# Reshaping a minibinder against a cupin domain

The target is a cupin 2 conserved barrel domain-containing protein from Caudoviricetes sp.: MDIGNLGFKQEIVDDIIYREFEPTMDEDQLYWHKDAANRLIYVIEGEGWKLQMDNEIPFTLTENCEYFIQKETFHRLHLGKSKLILKIQEF

The starting design is a 92-residue minibinder: SRKMSLEELQDALAEFAGEAESDEELEPLANFFGSAFETAKQQEEFVEALKKLREAGSVADLDPESRRIVIRALKKGGQKAIDRYRRALAAQ

Computed backbone of the complex, before any changes:
Amino acid sequence: MDIGNLGFKQEIVDDIIYREFEPTMDEDQLYWHKDAANRLIYVIEGEGWKLQMDNEIPFTLTENCEYFIQKETFHRLHLGKSKLILKIQEF
Amino acid sequence: SRKMSLEELQDALAEFAGEAESDEELEPLANFFGSAFETAKQQEEFVEALKKLREAGSVADLDPESRRIVIRALKKGGQKAIDRYRRALAAQ
Repeated sequence: MDIGNLGFKQEIVDDIIYREFEPTMDEDQLYWHKDAANRLIYVIEGEGWKLQMDNEIPFTLTENCEYFIQKETFHRLHLGKSKLILKIQEF
Repeated sequence: SRKMSLEELQDALAEFAGEAESDEELEPLANFFGSAFETAKQQEEFVEALKKLREAGSVADLDPESRRIVIRALKKGGQKAIDRYRRALAAQ
């Protein structure tokens, strides 16, 4: 079933994922999930967004900083104040 | 959209769970309750409760632990989740 509940837009360029979130999106669209690949997340733009890893307190995503998400680890985002633009590399 | 009672929300959720063609289709349903869960474990427990609901056909027929999990999620954001899920199905 392909029922849509994605609150972001994305584009894949040469296996690099560029993903955009609007601060007006529904917070319920930011659900807990895990990915089969490791992810290196670079914050191109964003203010007030937080990332929460499984069993951890949420932490603020800082513009122009990079974060690692280990494969098969539950995580979710928390809504921020601006558009969030991420560059995501999977390996 | 009309505000539903907790009983009506329970019935709607049971209907949606019962319409799933497989247990895998219950994860998308659970994802509409994203902000209801403080931990990933809570979300996983809700998915398992939905599987039991799909089998049982009614929230009233769930074991007490599963029923508690479902009702907690519905109280935290069930109206919005049910409305959004219904609209997403209609747009398919």

The site spans the target's N-terminal residues, an acidic stretch from Asp26 to Asp28, and the aromatics Tyr31, Trp32 and Phe74. The binder meets it with helices 2, 3 and 4 and the loop joining helices 2 and 3. All structures and changes in binding here come from computation, not experiment.

## Round 1: What does p.Gln43Arg do?

Prediction: The substitution is computed to be favorable and becomes the running best. In helix 3, Gln43 lies against the target's Trp32 and hydrogen-bonds to its backbone. Arginine gives up that bond here but touches both Trp32 and the target's Phe74. Its long side chain and flat guanidinium group suit aromatic surfaces, which may offset the hydrogen bonds that binder Gly34 also loses.

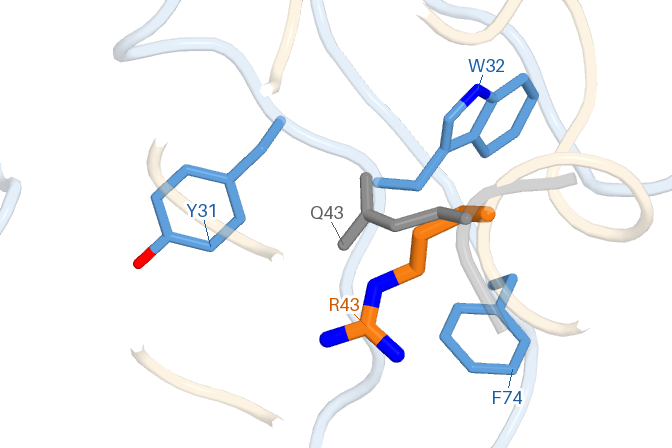
Binder p.Gln43Arg beside target Tyr31, Trp32 and Phe74, with the old side chain gray, the new one orange and target residues blue. The close-ups each come from a single predicted structure, whose polar contacts are dashed; a bond that most other predictions lack is treated as absent in the text.

## Round 2: How do p.Asn31Gln and p.Thr39Ser fare together?

Prediction: They are predicted to weaken binding greatly and are dropped. Binder Asn31, in helix 2, contacts the target's Tyr31 and Asn5, while loop residue Thr39 grazes target Trp32. Both changes are conservative, yet the variant cannot be placed reliably on the target, and neither can be singled out.

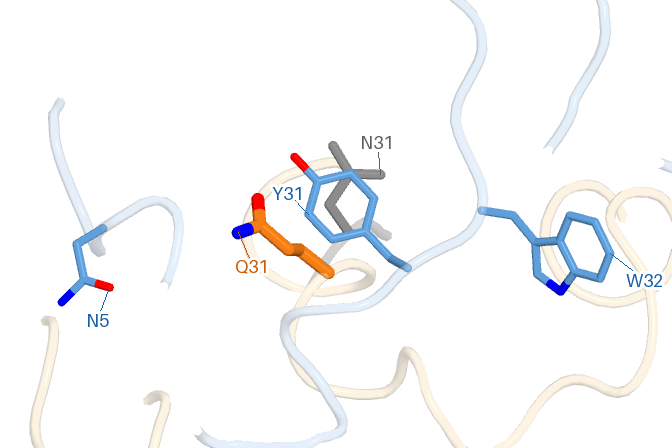
Binder p.Asn31Gln near target Asn5, Tyr31 and Trp32.

## Round 3: What follows from p.Ser35Ile?

Prediction: It is computed to be strongly unfavorable, so Ser35 stays. This loop serine hydrogen-bonds to the target's Asp28 through both side chain and backbone. Isoleucine lacks the hydroxyl, which may matter in this background, but the modelled complex is too uncertain to show the cause.

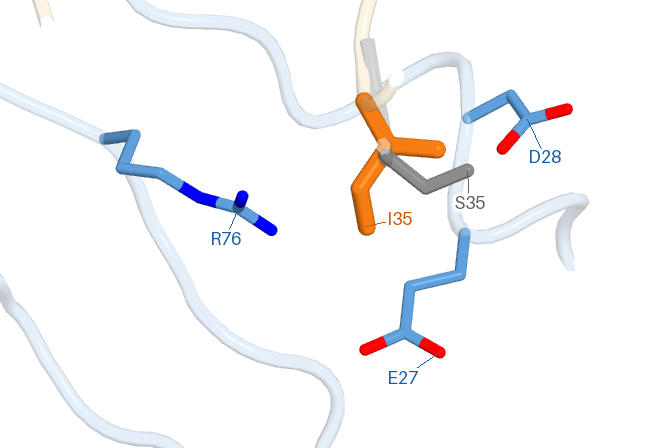
Binder p.Ser35Ile near target Glu27, Asp28 and Arg76.

## Round 4: What about p.Pro28Ala with p.Leu89Val?

Prediction: Computed binding is essentially unchanged, and the running best stands. Binder Pro28 in helix 2 and Leu89 in helix 4 both rest against the target's Ile3. Alanine loses steady contact and valine only brushes it, suggesting that these contacts contribute little.

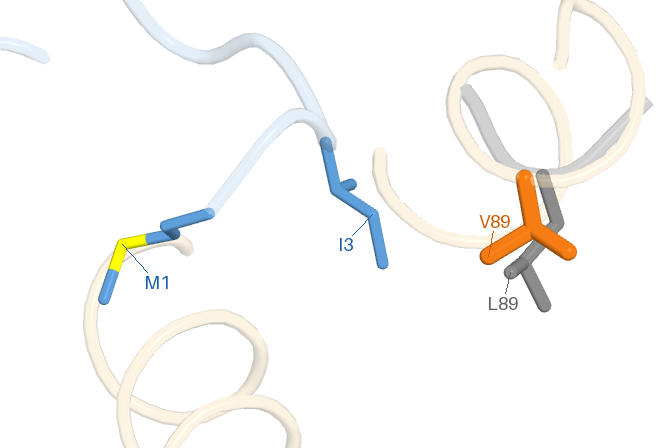
Binder p.Leu89Val near target Met1 and Ile3.

## Round 5: How do p.Pro28Ile, p.Phe32Arg and p.Leu89Val combine?

Prediction: The trio is predicted to weaken binding and is set aside. Binder Ile28 reaches the target's Met1 and Ile3, while Val89 again makes scant contact. In helix 2, Arg32 trades phenylalanine's packing against target Ile3 and Asn5 for a hydrogen bond to the Ile3 backbone. Binder Asn31 and Arg84 lose their hydrogen bonds to Asn5. Those losses may outweigh the gains, though no substitution is isolated.

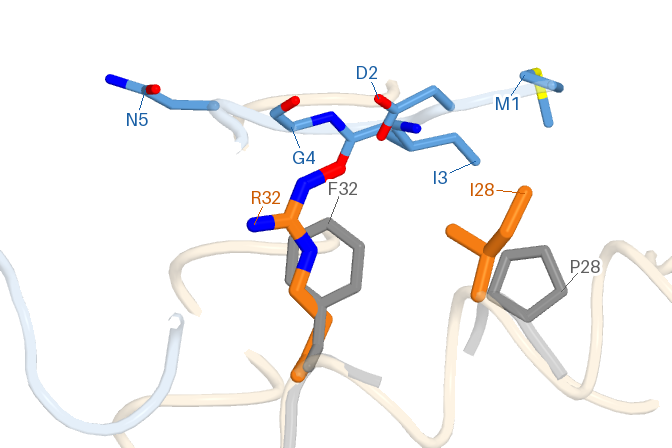
Binder p.Phe32Arg and p.Pro28Ile beside target Met1 through Asn5.

## Round 6: What comes of p.Pro28Ala, p.Ala40Val and p.Gly77Lys?

Prediction: Together they are predicted to strengthen binding, and all are carried forward. Binder Ala28 again lets go of target Ile3. In helix 3, Val40 keeps alanine's contacts with the target's Trp32 and Phe74 and adds Asp54. In helix 4, Lys77 forms a salt bridge with target Asp28, where glycine had no steady contact. Fuller packing and complementary charge are both plausible contributors.

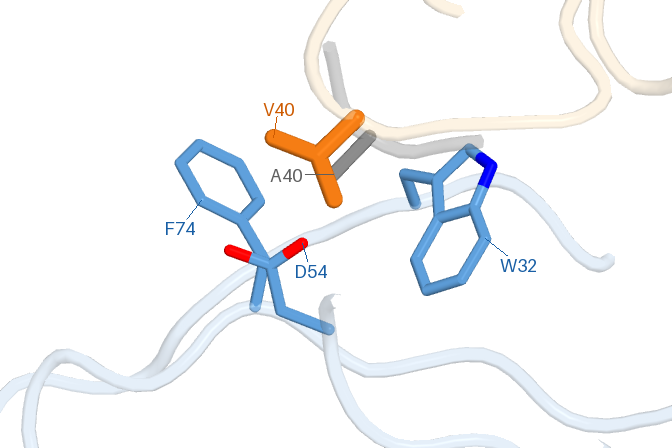
Binder p.Ala40Val beside target Trp32, Asp54 and Phe74.

## Round 7: How does p.Phe32Trp fare?

Prediction: This one is computed to be unfavorable and is not kept. Binder Phe32 touches the target's Ile3 and Asn5, but tryptophan retains only Asn5, and binder Arg84 loses its hydrogen bond to that residue. The larger ring may fit awkwardly here.

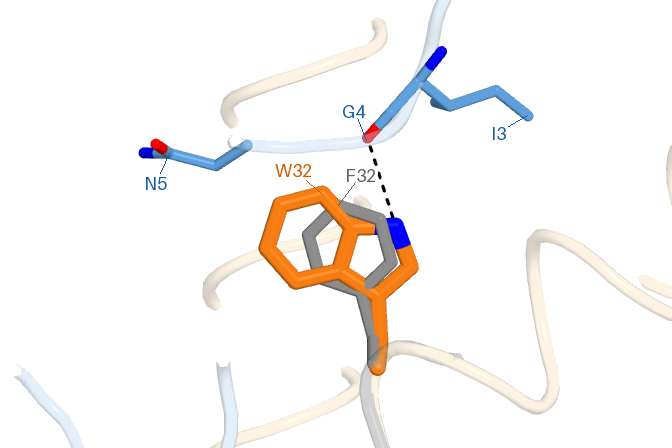
Binder p.Phe32Trp near target Ile3, Gly4 and Asn5.

## Round 8: What does p.Phe32Ser do?

Prediction: Binding is predicted to stay about the same, so Phe32 remains. Serine makes no steady target contact, and binder Arg84 again loses its bond to target Asn5. These contacts therefore look dispensable, which suggests that tryptophan's penalty comes from its bulk.

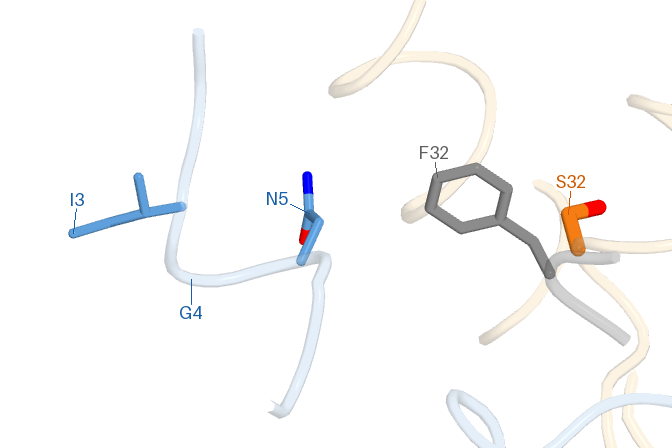
Binder p.Phe32Ser near target Ile3, Gly4 and Asn5.

## Round 9: What happens with p.Arg43Gln and p.Gln92Ile?

Prediction: The pair is predicted to weaken binding sharply and is discarded. In the running best, binder Arg43 touches the target's Phe74 and hydrogen-bonds to the Trp32 backbone. Glutamine keeps the bond but packs against Trp32 instead, and binder Glu44 also leaves Phe74. At the binder's C-terminus, Ile92 settles against target Met1 and Ile3, where glutamine made only glancing contact. Losing Phe74 fits round 1 as an explanation, although Ile92 may share the cost.

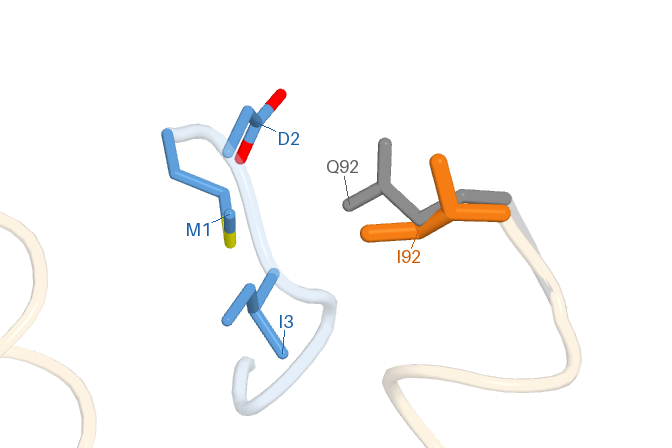
Binder p.Gln92Ile beside target Met1, Asp2 and Ile3.

## Round 10: How do p.Asn31Arg and p.Arg84His fare?

Prediction: They are computed to be highly unfavorable, and neither is kept. Binder Asn31 sits against target Tyr31, while Arg84, in helix 4, bonds to target Asn5 and forms a salt bridge with Asp26. Shorter and mostly uncharged, histidine is an unlikely stand-in, but no dependable complex emerges to test that idea.

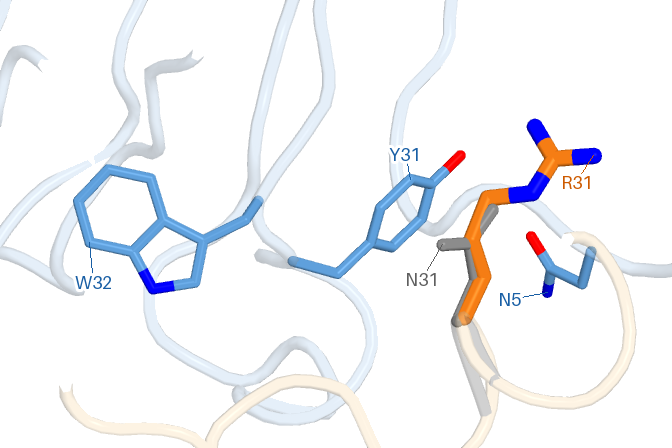
Binder p.Asn31Arg near target Asn5, Tyr31 and Trp32.

## Round 11: What do p.Phe32Met and p.Ser35Ile do together?

Prediction: They are predicted to strengthen binding, giving a new running best. Binder Met32 keeps contact with target Ile3 but leaves Asn5. Binder Ile35 packs against target Glu27 and retains the backbone hydrogen bond to Asp28. Binder Arg84 shifts from target Asn5 and Asp26 to the Asp28 backbone.

The same isoleucine is strongly unfavorable in round 3, so context matters. Flexible methionine may accommodate it, but so might the substitutions from round 6.

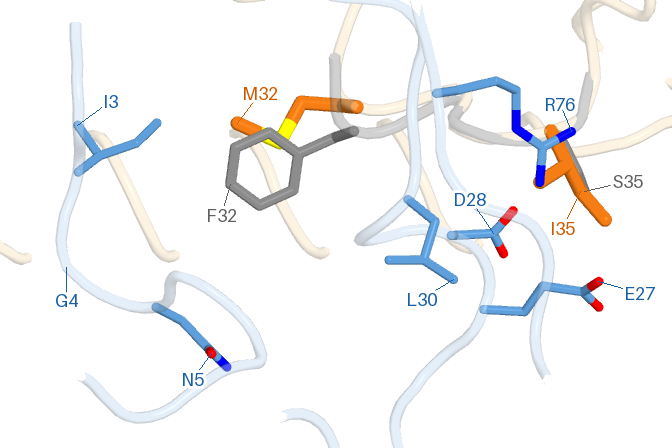
Binder p.Ser35Ile and p.Phe32Met with target residues including Ile3, Glu27 and Asp28.

## Round 12: What results from p.Ile35Ser, p.Val40Ala and p.Arg43Gln?

Prediction: These reversions are computed to be very unfavorable, leaving the running best in place. Binder Ser35 leaves target Glu27, Ala40 leaves Asp54, and Gln43 exchanges Phe74 for Trp32. Several polar contacts appear, including salt bridges from binder Lys77 to target Glu27 and from binder Arg84 to target Asp26. They apparently cannot replace the combined packing that is lost.

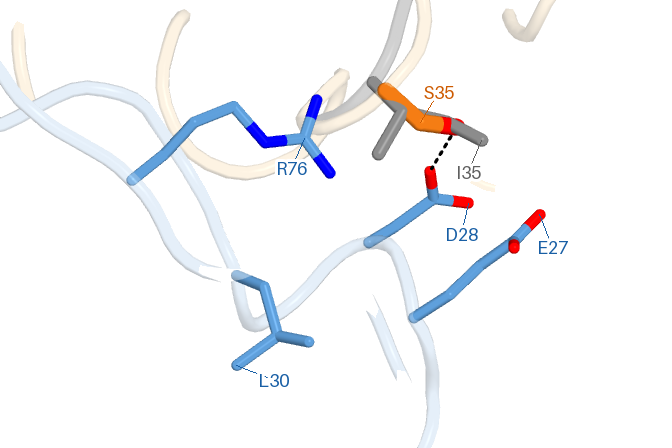
Binder p.Ile35Ser near target Glu27, Asp28, Leu30 and Arg76.

## Round 13: What does p.Glu38Ala do?

Prediction: The change is computed to be roughly neutral and is not adopted. At this loop position, glutamate and alanine alike only skim the target's Trp32 and Gln52, so the charge seems unimportant. Binder Ile35 gains packing against target Asp28 without evident benefit.

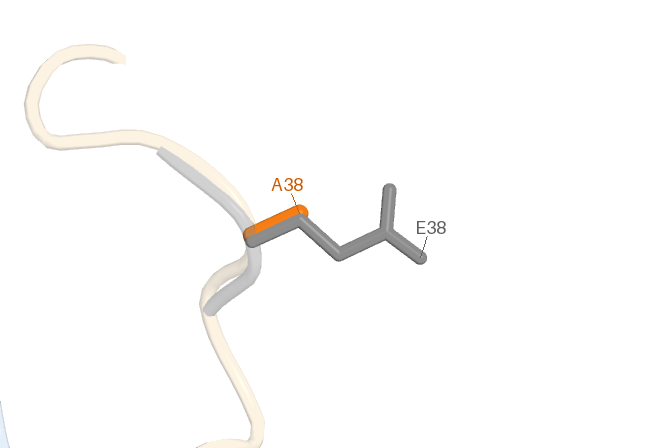
Binder p.Glu38Ala, with no target residue near enough to draw.

## Round 14: How do p.Phe37Tyr and p.Arg84Gly combine?

Prediction: They are predicted to weaken binding substantially and are dropped. In the binder's loop, Tyr37 preserves the backbone hydrogen bond to target Trp32. Binder Gly84 loses arginine's packing and hydrogen bond at target Asp28, and binder Met32 slips off target Ile3. Glycine can also destabilize a helix, making it the likelier cause, though it is not tested alone.

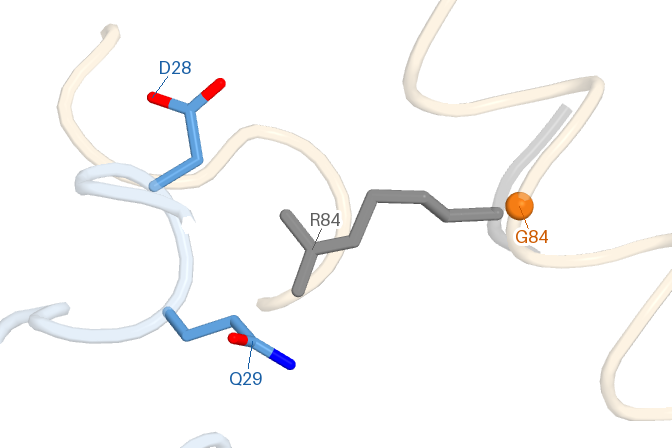
Binder p.Arg84Gly near target Asp28 and Gln29.

## Round 15: What about p.Phe33Lys with p.Gln92Phe?

Prediction: The pair is computed to be markedly unfavorable and is not kept. Binder Phe33, in helix 2, just reaches target Asp28, and terminal Gln92 grazes target Ile3. Such light contacts do not explain the result, and the variant's placement is uncertain. Phe33 might support the binder's own fold.

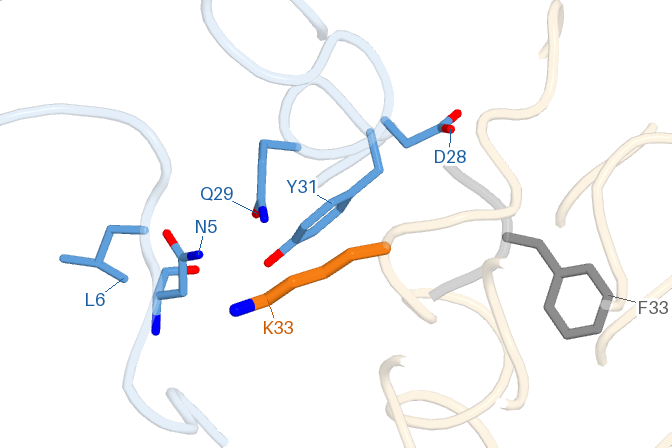
Binder p.Phe33Lys, laid onto the earlier design's pose, near target Asn5, Leu6, Asp28, Gln29 and Tyr31.

## Round 16: What does p.Asn31Arg do alone?

Prediction: It is predicted to weaken binding, so Asn31 stays. Arginine still lies against the target's Tyr31, and binder Ile35 gains contacts with target Asp28 and Arg76. The contacts do not account for the decline, though every variant with a longer side chain at binder position 31 does worse.

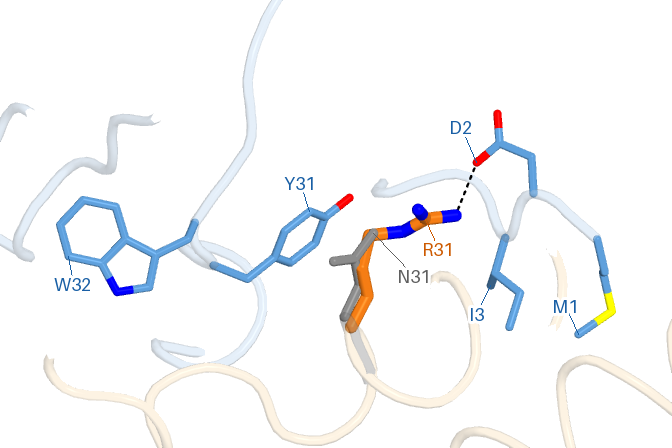
Binder p.Asn31Arg near target Met1, Asp2, Ile3, Tyr31 and Trp32.

## What this target wants from a binder

The best design overall comes from round 11: SRKMSLEELQDALAEFAGEAESDEELEALANMFGIAFETVKQREEFVEALKKLREAGSVADLDPESRRIVIRALKKKGQKAIDRYRRALAAQ

It carries p.Pro28Ala, p.Phe32Met, p.Ser35Ile, p.Ala40Val, p.Gln43Arg and p.Gly77Lys. Its modelled interface is confident, and it is predicted to bind far more strongly than the starting design.

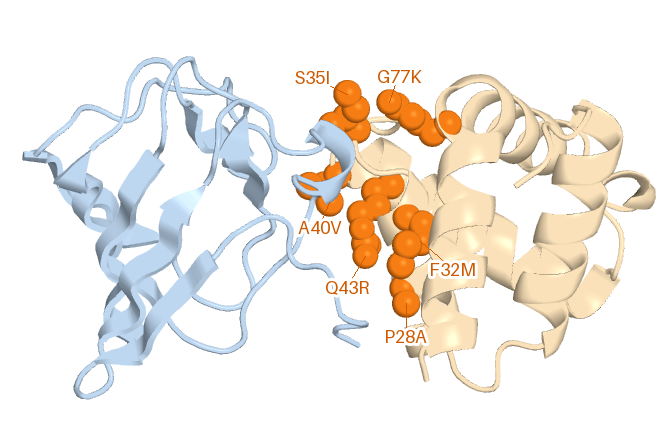
The final complex, with the target pale blue, the binder pale orange and side chains that differ from the start as orange spheres.

The predictions favor covering the target's Trp32 and Phe74 with a compact hydrophobic side chain at binder position 40 and arginine at 43, the only individually demonstrated gain. Binder Glu44 adds packing against Phe74, and the Phe37 backbone bonds to Trp32. Opposite the target's Asp26 and Asp28, they favor long, basic side chains: Lys77, Lys80 and Arg84. Binder Ile35 suits target Glu27, but is favored only alongside Met32 and the round 6 substitutions.

Packing against target Ile3 appears less important, as smaller residues at binder positions 28, 32 and 89 are tolerated. The predictions argue against tryptophan at binder position 32, lengthening Asn31 and returning to Gln43. On weaker evidence from combined substitutions, they also discourage replacing the binder's Arg84 or Phe33, or ending the chain with a large hydrophobic residue.